Mutating a minibinder against an archaeal CRM domain

The target is a CRM domain-containing protein from Archaea, possibly a single domain of it.

Target sequence: MWETHAHSTEKRGEKMLTPKMKRRIKRELSAEKPTIWVGKEGAAPRIVNEVSRQLDKREMVKARILKSALKNEKAKDVASKIAQQTSSTLIDIRGHTFILYKRRKKKSEKSL

Starting binder sequence: NDNERIRTYENIIDIIEEILFRIRRELESEGVSDEDRRFYERLVRILRRIAEELDDAIEELEEQLQ

The predicted pose of the binder on its target:
């Protein structure tokens, strides 16, 4: 959980996704149900749009790839296409599910 | 026949997910009563189950083809 730790770790304002952060994200989402199913259409606009919306709200999303979608494509290829189109990072692929992460916009860059 | 059935099931799954996305937006809005929220959440469970059953049926049909 985020606590009052930010005061002691003053960084250069730019943060990279470390292995420790990746493990935390995976643990946090391991029990959650996917909120998006990816069918045979793959990274279709409606899927990309919904992934982007959820990433904007929460910085992370867990998606499931339907079995029928895996007949023609590998799970990693499907997940990678969606990550690319949403400018997000593929954190984990496990079986038919994958987790994406995307930093939210920095408040200092949005001065309007 | 079986190819047409598979395509039909895929179309139904897509429609179900579009409905689920719309329900999700309703659940995120500030005007939802507790009673409506429980109704929407139950509807989500039912629709997810139907989509999963259709996906299973597609898999079975595809196994029969190969």
């Amino acid at each position: 959980m985020w606590e009052t730790h930010a005061h002691s770790t003053e960084k250069r304002g730019e943060k990279m996704l470390t292995p420790k952060m990746k493990r935390r994200i995976k643990r946090e989402l391991s029990a959650e149900k996917p909120t998006i199913w990816v069918g045979k259409e793959g990274a279709a606009p409606r899927i990309v749009n919904e992934v982007s919306r959820q990433l904007d709200k929460r910085e992370m999303v867990k998606a499931r790839i339907l079995k029928s979608a895996l007949k023609n494509e590998k799970a990693k290829d499907v997940a990678s296409k969606i990550a690319q189109q949403t400018s997000s990072t593929l954190i984990d692929i496990r079986g038919h599910t994958f987790i994406l992460y995307k930093r939210r916009k920095k408040k200092s860059e949005k001065s309007l | 026949n079986d190819n047409e059935r598979i395509r039909t099931y895929e179309n139904i799954i897509d429609i179900i997910e579009e409905i689920l996305f719309r329900i999700r937006r309703e659940l995120e809005s500030e005007g939802v009563s507790d009673e409506d929220r429980r109704f929407y959440e139950r509807l989500v469970r039912i629709l997810r189950r139907i989509a999963e059953e259709l996906d299973d049926a597609i898999e079975e049909l595809e196994e029969q083809l190969q």

All structures and changes in binding described here come from computation, not from measurement.

Q: With the starting binder as the reference, what does E10W+F21D in its first helix do?

A: The modelled interaction gets much weaker, and the reference stays. In the reference, binder E10 lies against target K40, and binder F21 rests on target I47 and E50. The mutant cannot be placed reliably, so its contacts are unknown. Replacing a ring with an acid beside a hydrophobic residue and another acid is plausibly costly, but the tryptophan may share the blame.

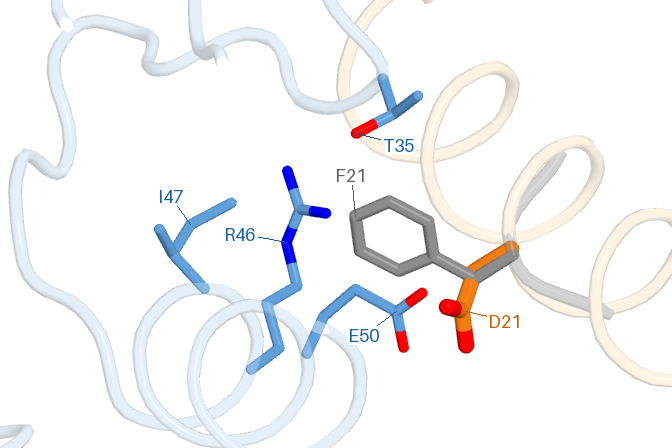
F21D, with the mutant laid onto the reference pose near target T35, R46, I47 and E50; the old side chain is gray, the new one orange and target residues blue. Dashes in these pictures mark polar contacts in a single prediction; some don't hold up in repeat predictions, and the text doesn't count them.

Q: What happens with F21I alone?

A: Again the modelled interaction is much weaker, and the mutation is dropped. With the ring that covered target I47 and E50 removed, no dependable pose emerges. Isoleucine is hydrophobic too, which suggests that this site needs the reach or flat shape of phenylalanine as well.

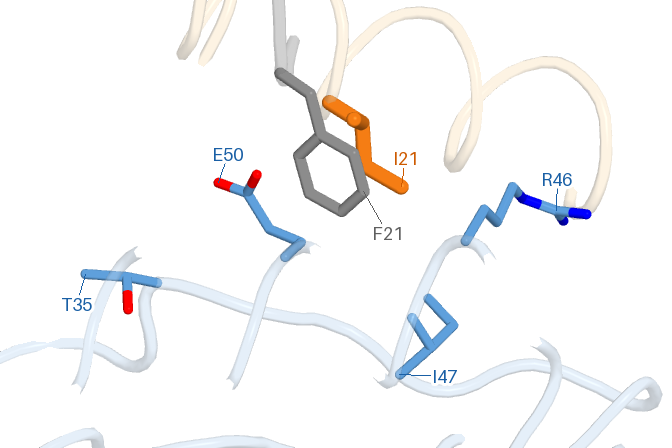
F21I beside target T35, R46, I47 and E50.

Q: How does E30D+E62Q fare?

A: It makes the modelled interaction much stronger and becomes the reference. Binder position 30 is in a loop and has no lasting target contact as either acid. Position 62, in the second helix, lies against target K71 both before and after. These contacts do not explain the gain, and neither mutation can be credited alone.

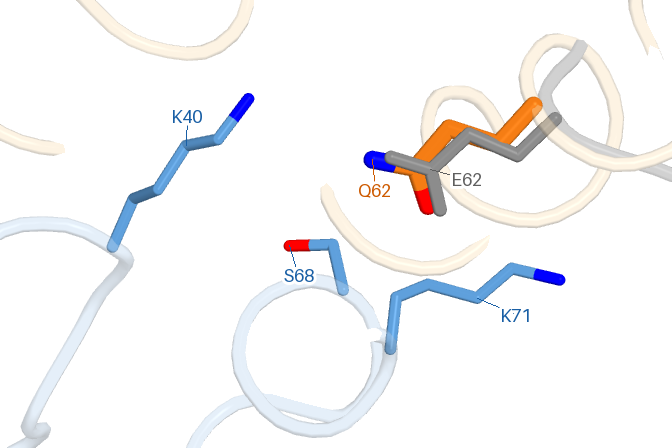
E62Q with target K40, S68 and K71.

Q: What does D14S do in the first helix?

A: The modelled interaction weakens sharply, so aspartate stays. Binder D14 forms a salt bridge with target R46, whereas serine only grazes it. Elsewhere, binder E52 loses its salt bridge to target R64, and binder L20 leaves target W37. The pairing with the arginine seems to outweigh any repulsion between the aspartate and nearby target E41.

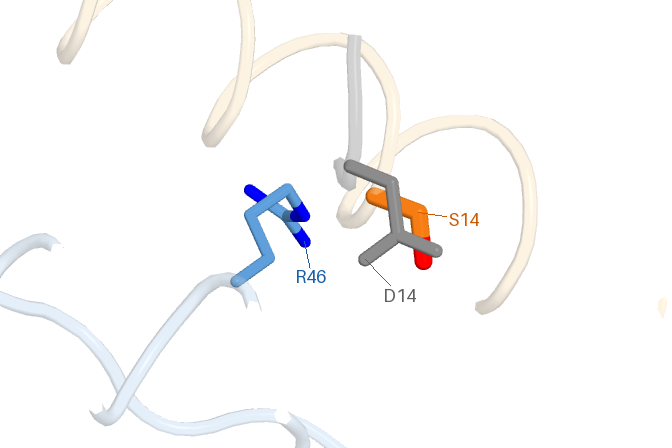
D14S next to target R46.

Q: And E17I, one turn along the same helix?

A: The modelled interaction gets stronger, and E17I joins the reference. The glutamate hydrogen-bonds to the backbone of target W37 and pairs with target R46, but also sits near the negative target E41. Isoleucine keeps only the packing against the tryptophan. Binder D14 gains a backbone hydrogen bond with target R46 and binder F21 gains contact with target I47, though binder I13 and L20 lose contacts. Relief from repulsion and a nonpolar neighbour for the tryptophan may repay the lost polar bonds.

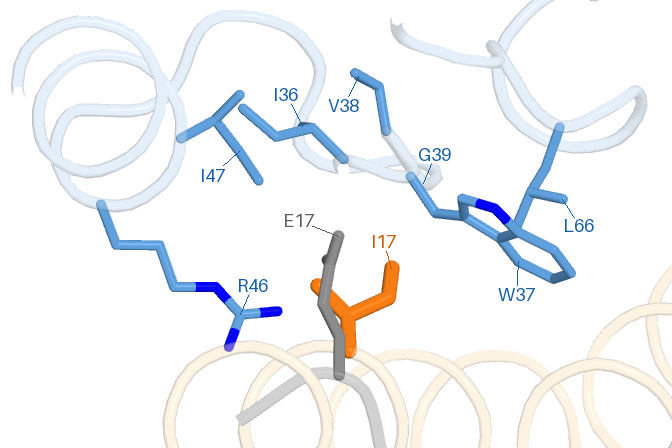
E17I among target W37, G39, R46, I47 and L66.

Q: What comes of E52G+E59K in the second helix?

A: A weaker modelled interaction, so neither mutation is kept. Binder E52 touches target W37 and forms a salt bridge with target R64, while binder E59 pairs with target K67. Their replacements hardly reach the target, and the binder shifts, moving its E10 from target K40 to target K67 and S68. Lost charge pairing is a likely cause, and glycine may also loosen the helix, but the two mutations cannot be judged separately.

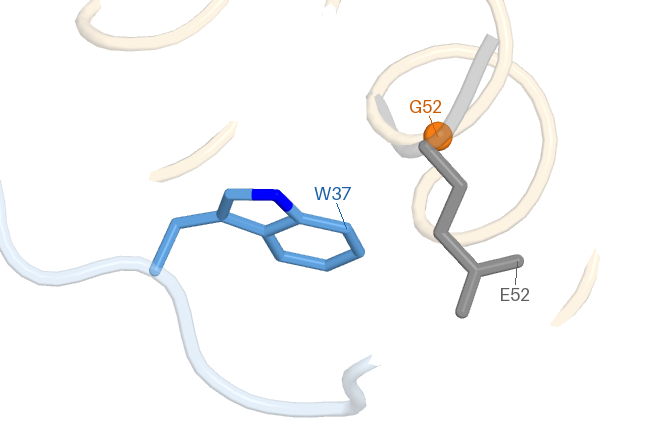
E52G near target W37, with the reference binder laid onto the mutant's pose.

Q: How does the first helix take R24Y+R25P?

A: The modelled interaction gets weaker, and the reference stands. Binder R24 touches target T35 and Q54, and tyrosine keeps only the threonine contact. Proline at 25 still meets target R53 but lacks the arginine's salt bridge to target E50. Both arginines sat near the positive target R53, yet removing that repulsion is apparently not enough. The lost contacts or proline's tendency to distort helices could be responsible.

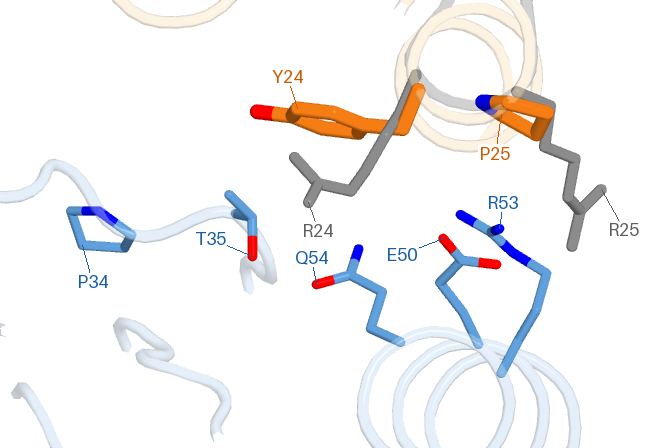
R24Y+R25P with target P34, T35, E50, R53 and Q54.

Q: What is the effect of L20H, also in the first helix?

A: It strengthens the modelled interaction and is carried forward. In the reference, the leucine has no consistent target contact, while histidine settles against target T35 and W37. Binder I16, V44 and L47 also close in on that tryptophan, although binder F21 leaves target I36 and binder R24 leaves target Q54. A compact, polar ring seems to suit a spot shared by a threonine and an aromatic side chain.

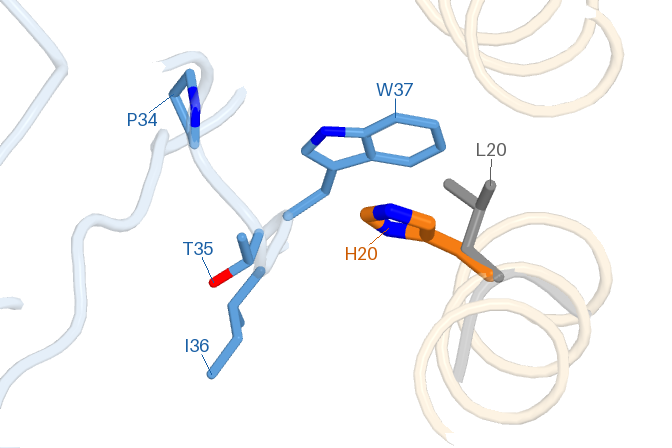
L20H beside target P34, T35, I36 and W37.

Q: What if F21Y adds a hydroxyl to the binder's phenyl ring?

A: The modelled interaction weakens, and phenylalanine is retained. Tyrosine keeps the contacts with target I47 and E50, adds target I36 and hydrogen-bonds to the backbone of target W37. However, binder I16 loses that tryptophan, and binder R48 comes near the like-charged target K33. Fitting the hydroxyl into the interface may cost more than its hydrogen bond returns.

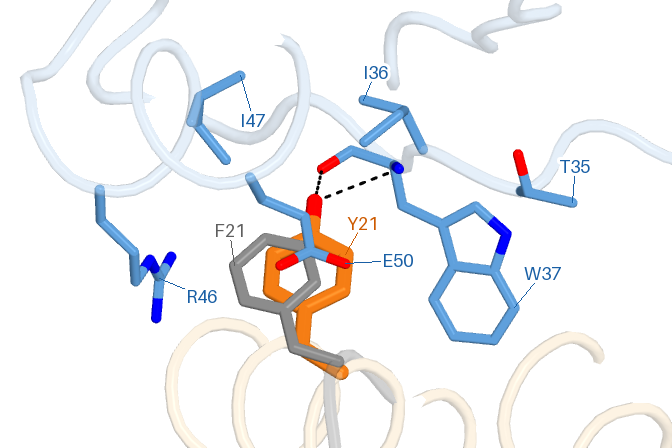
F21Y among target I36, W37, I47 and E50.

Q: What does Q66N do at the binder's C-terminus?

A: The modelled interaction is essentially unchanged, and the reference keeps glutamine. Neither amide makes a persistent contact with the target, so shortening this side chain presumably matters little to the interface.

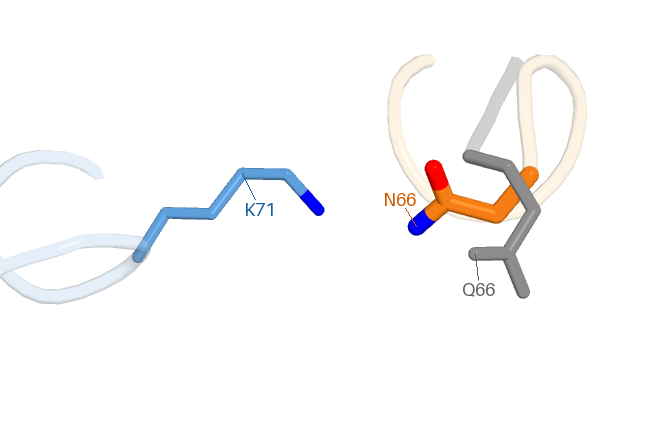
Q66N, shown with target K71.

Q: How does I17Y+H20W turn out?

A: The modelled interaction becomes much weaker, and both mutations are discarded. Tyrosine keeps the isoleucine's contact with target W37, bonds to its backbone and reaches target G39 and I47. Tryptophan at 20 keeps target T35 but trades target W37 for I36. Further off, binder E10 loses target K40, and binder D14 pairs with that lysine while losing its backbone hydrogen bond with target R46. The larger rings may displace the helix, though either one could be the main cause.

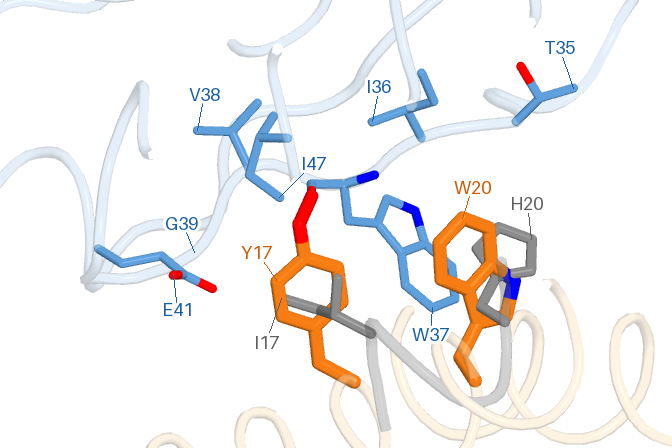
I17Y+H20W with target T35, I36, W37, G39 and I47.

Q: What about V44Y in the second helix?

A: This mutant has a much weaker modelled interaction, so valine remains. Valine sits against target W37, whereas tyrosine only brushes target P34, T35 and W37. Binder I16 loses the tryptophan, binder H20 loses target T35, and the salt bridge from binder E10 to target K40 breaks. The ring is probably too large to fit without disturbing the surrounding packing.

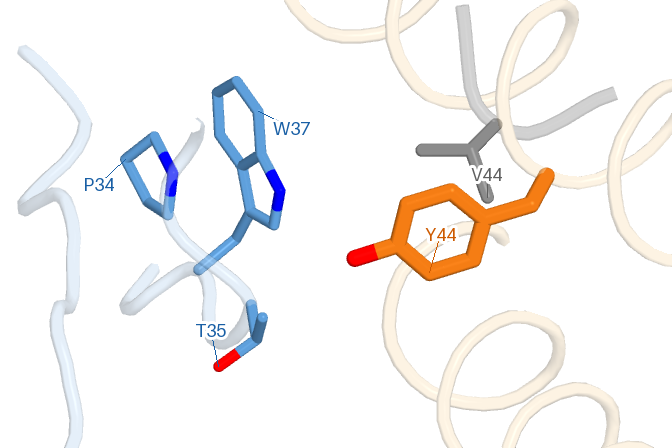
V44Y near target P34, T35 and W37.

Q: What follows from Q62M, near the end of the second helix?

A: The modelled interaction stays about level, and the mutation is not adopted. Methionine lies against target K71 just as glutamine does, and binder F21 picks up a contact with target R46. The amide at position 62 appears dispensable.

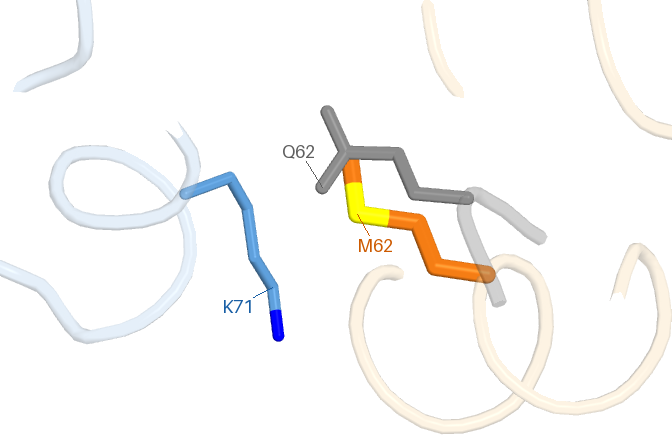
Q62M next to target K71.

Q: How does H20N compare with the reference?

A: Its modelled interaction is weaker, so histidine stays. Asparagine still touches target W37, but hydrogen-bonds to the backbone of target T35 instead of packing against that residue. New contacts from binder I17 to target R46 and binder F21 to target I36 do not make up the difference. Histidine's flat ring probably contributes something that polarity alone cannot.

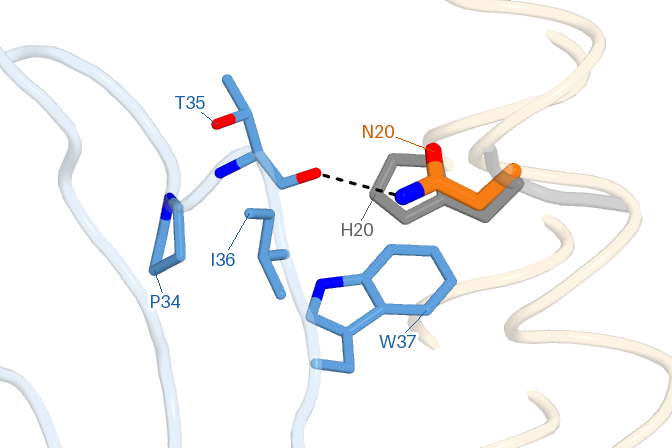
H20N beside target P34, T35, I36 and W37.

Q: What is the result of E10S+H20L?

A: The modelled interaction gets weaker, leaving the reference in place. Binder E10 forms a salt bridge with target K40, which serine scarcely reaches. Leucine at 20 gives up the histidine's contacts with target T35 and W37, and binder I16, V44 and L47 all come away from the tryptophan. This reverses what L20H brought and could account for the loss, so the cost of E10S itself is unknown.

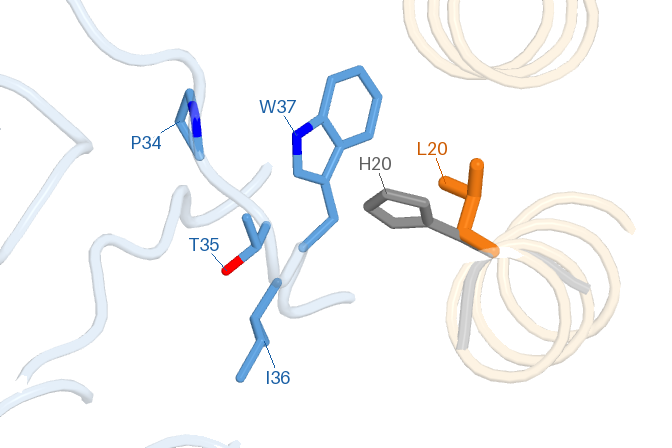
H20L with target P34, T35, I36 and W37.

Q: What happens with I17L+F21V?

A: The modelled interaction is far weaker, and the pair is set aside. Leucine touches target W37 as isoleucine does, while valine keeps target E50 but no longer reaches target I47. Binder D14 also loses its salt bridge and backbone hydrogen bond with target R46. The result echoes F21I and points to the missing ring, although a contribution from I17L cannot be excluded.

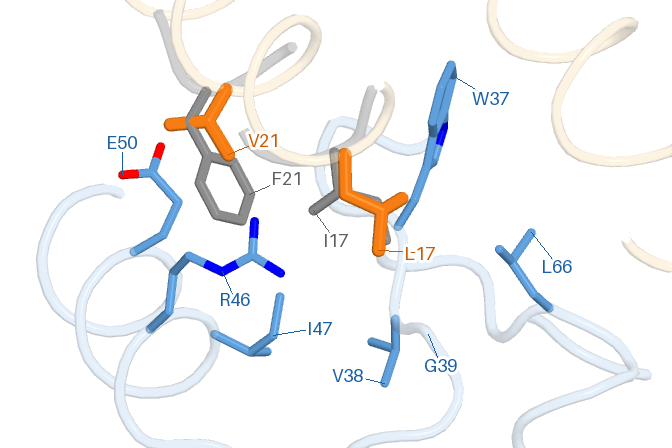
I17L+F21V among target W37, R46, I47 and E50.

Q: And H20R?

A: It weakens the modelled interaction greatly and is not kept. Arginine holds on to target W37 but loses the histidine's contact with target T35, and binder R24 ends up near the like-charged target R53. A long, flexible, positive side chain seems a poor substitute for a compact ring on this largely basic surface.

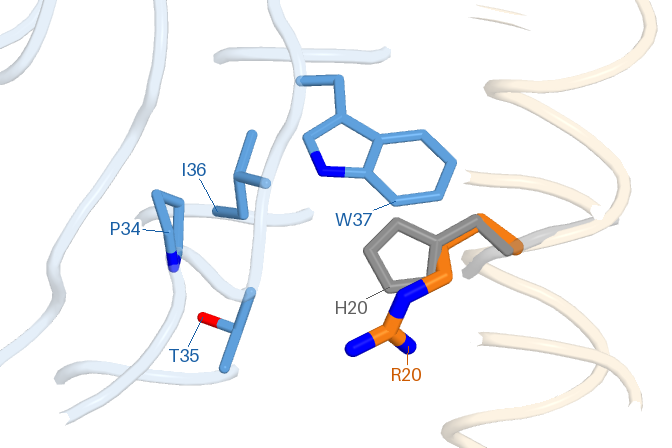
H20R near target P34, T35, I36 and W37.

Q: What does Q62R do?

A: The modelled interaction hardly changes, and glutamine stays. Arginine still lies against target K71, now with a like charge, and adds a hydrogen bond to the backbone of target S68. Meanwhile, binder E59 loses its salt bridge to target K67. The gains and losses may cancel, or this position may be fairly indifferent among glutamine, methionine and arginine.

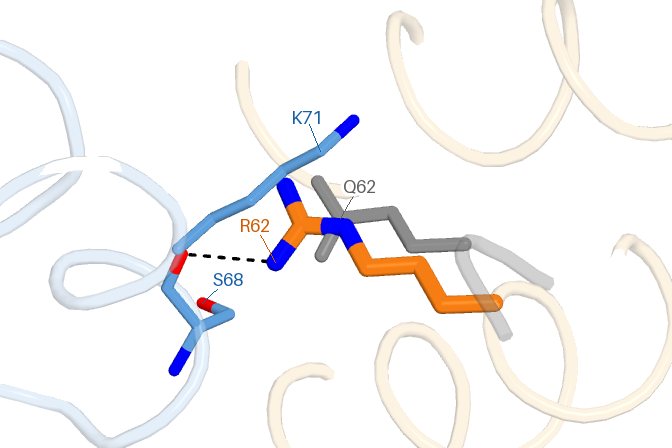
Q62R with target S68 and K71.

The best design overall carries E17I+L20H+E30D+E62Q, and its modelled interaction is much stronger than that of the starting binder, with a confidently predicted interface.

Final binder sequence: NDNERIRTYENIIDIIIEIHFRIRRELESDGVSDEDRRFYERLVRILRRIAEELDDAIEELQEQLQ

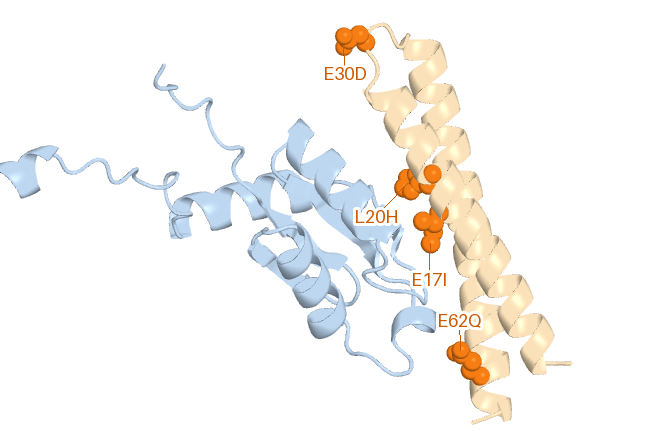
The whole final complex, with the target pale blue, the binder pale orange and the side chains changed by E17I+L20H+E30D+E62Q as orange spheres.

The predictions favor a binder that surrounds target W37 with close-fitting, mostly nonpolar side chains, supplied here by binder I16, I17, H20, V44, L47 and R48. Isoleucine does better than glutamate at 17. At 20, histidine, which spans target T35 and W37, does better than leucine, asparagine or arginine. At 21, the preference is for phenylalanine lying on target I47 and E50, and at 44 for the small valine over tyrosine.

Around this core, the predictions favor complementary charges. The clearest case is binder D14 with target R46. Binder E10, E52 and E59 pair with target K40, R64 and K67, and binder R25 with target E50, though these were changed only in double mutants. Binder D55 hydrogen-bonds to the target at K67 and S68, but its importance is untested. Binder position 62 accepts glutamine, methionine or arginine, and position 66 either amide. E30D+E62Q is best kept as a pair, since its large predicted gain is unexplained.

The predictions argue against short branched side chains at binder position 21, bulkier rings crowded around target W37, and the removal of salt bridges, with glycine or proline in the helices also suspect. An extra hydrogen bond is not enough to recommend a mutation, since F21Y and H20N each add one and still weaken the modelled interaction.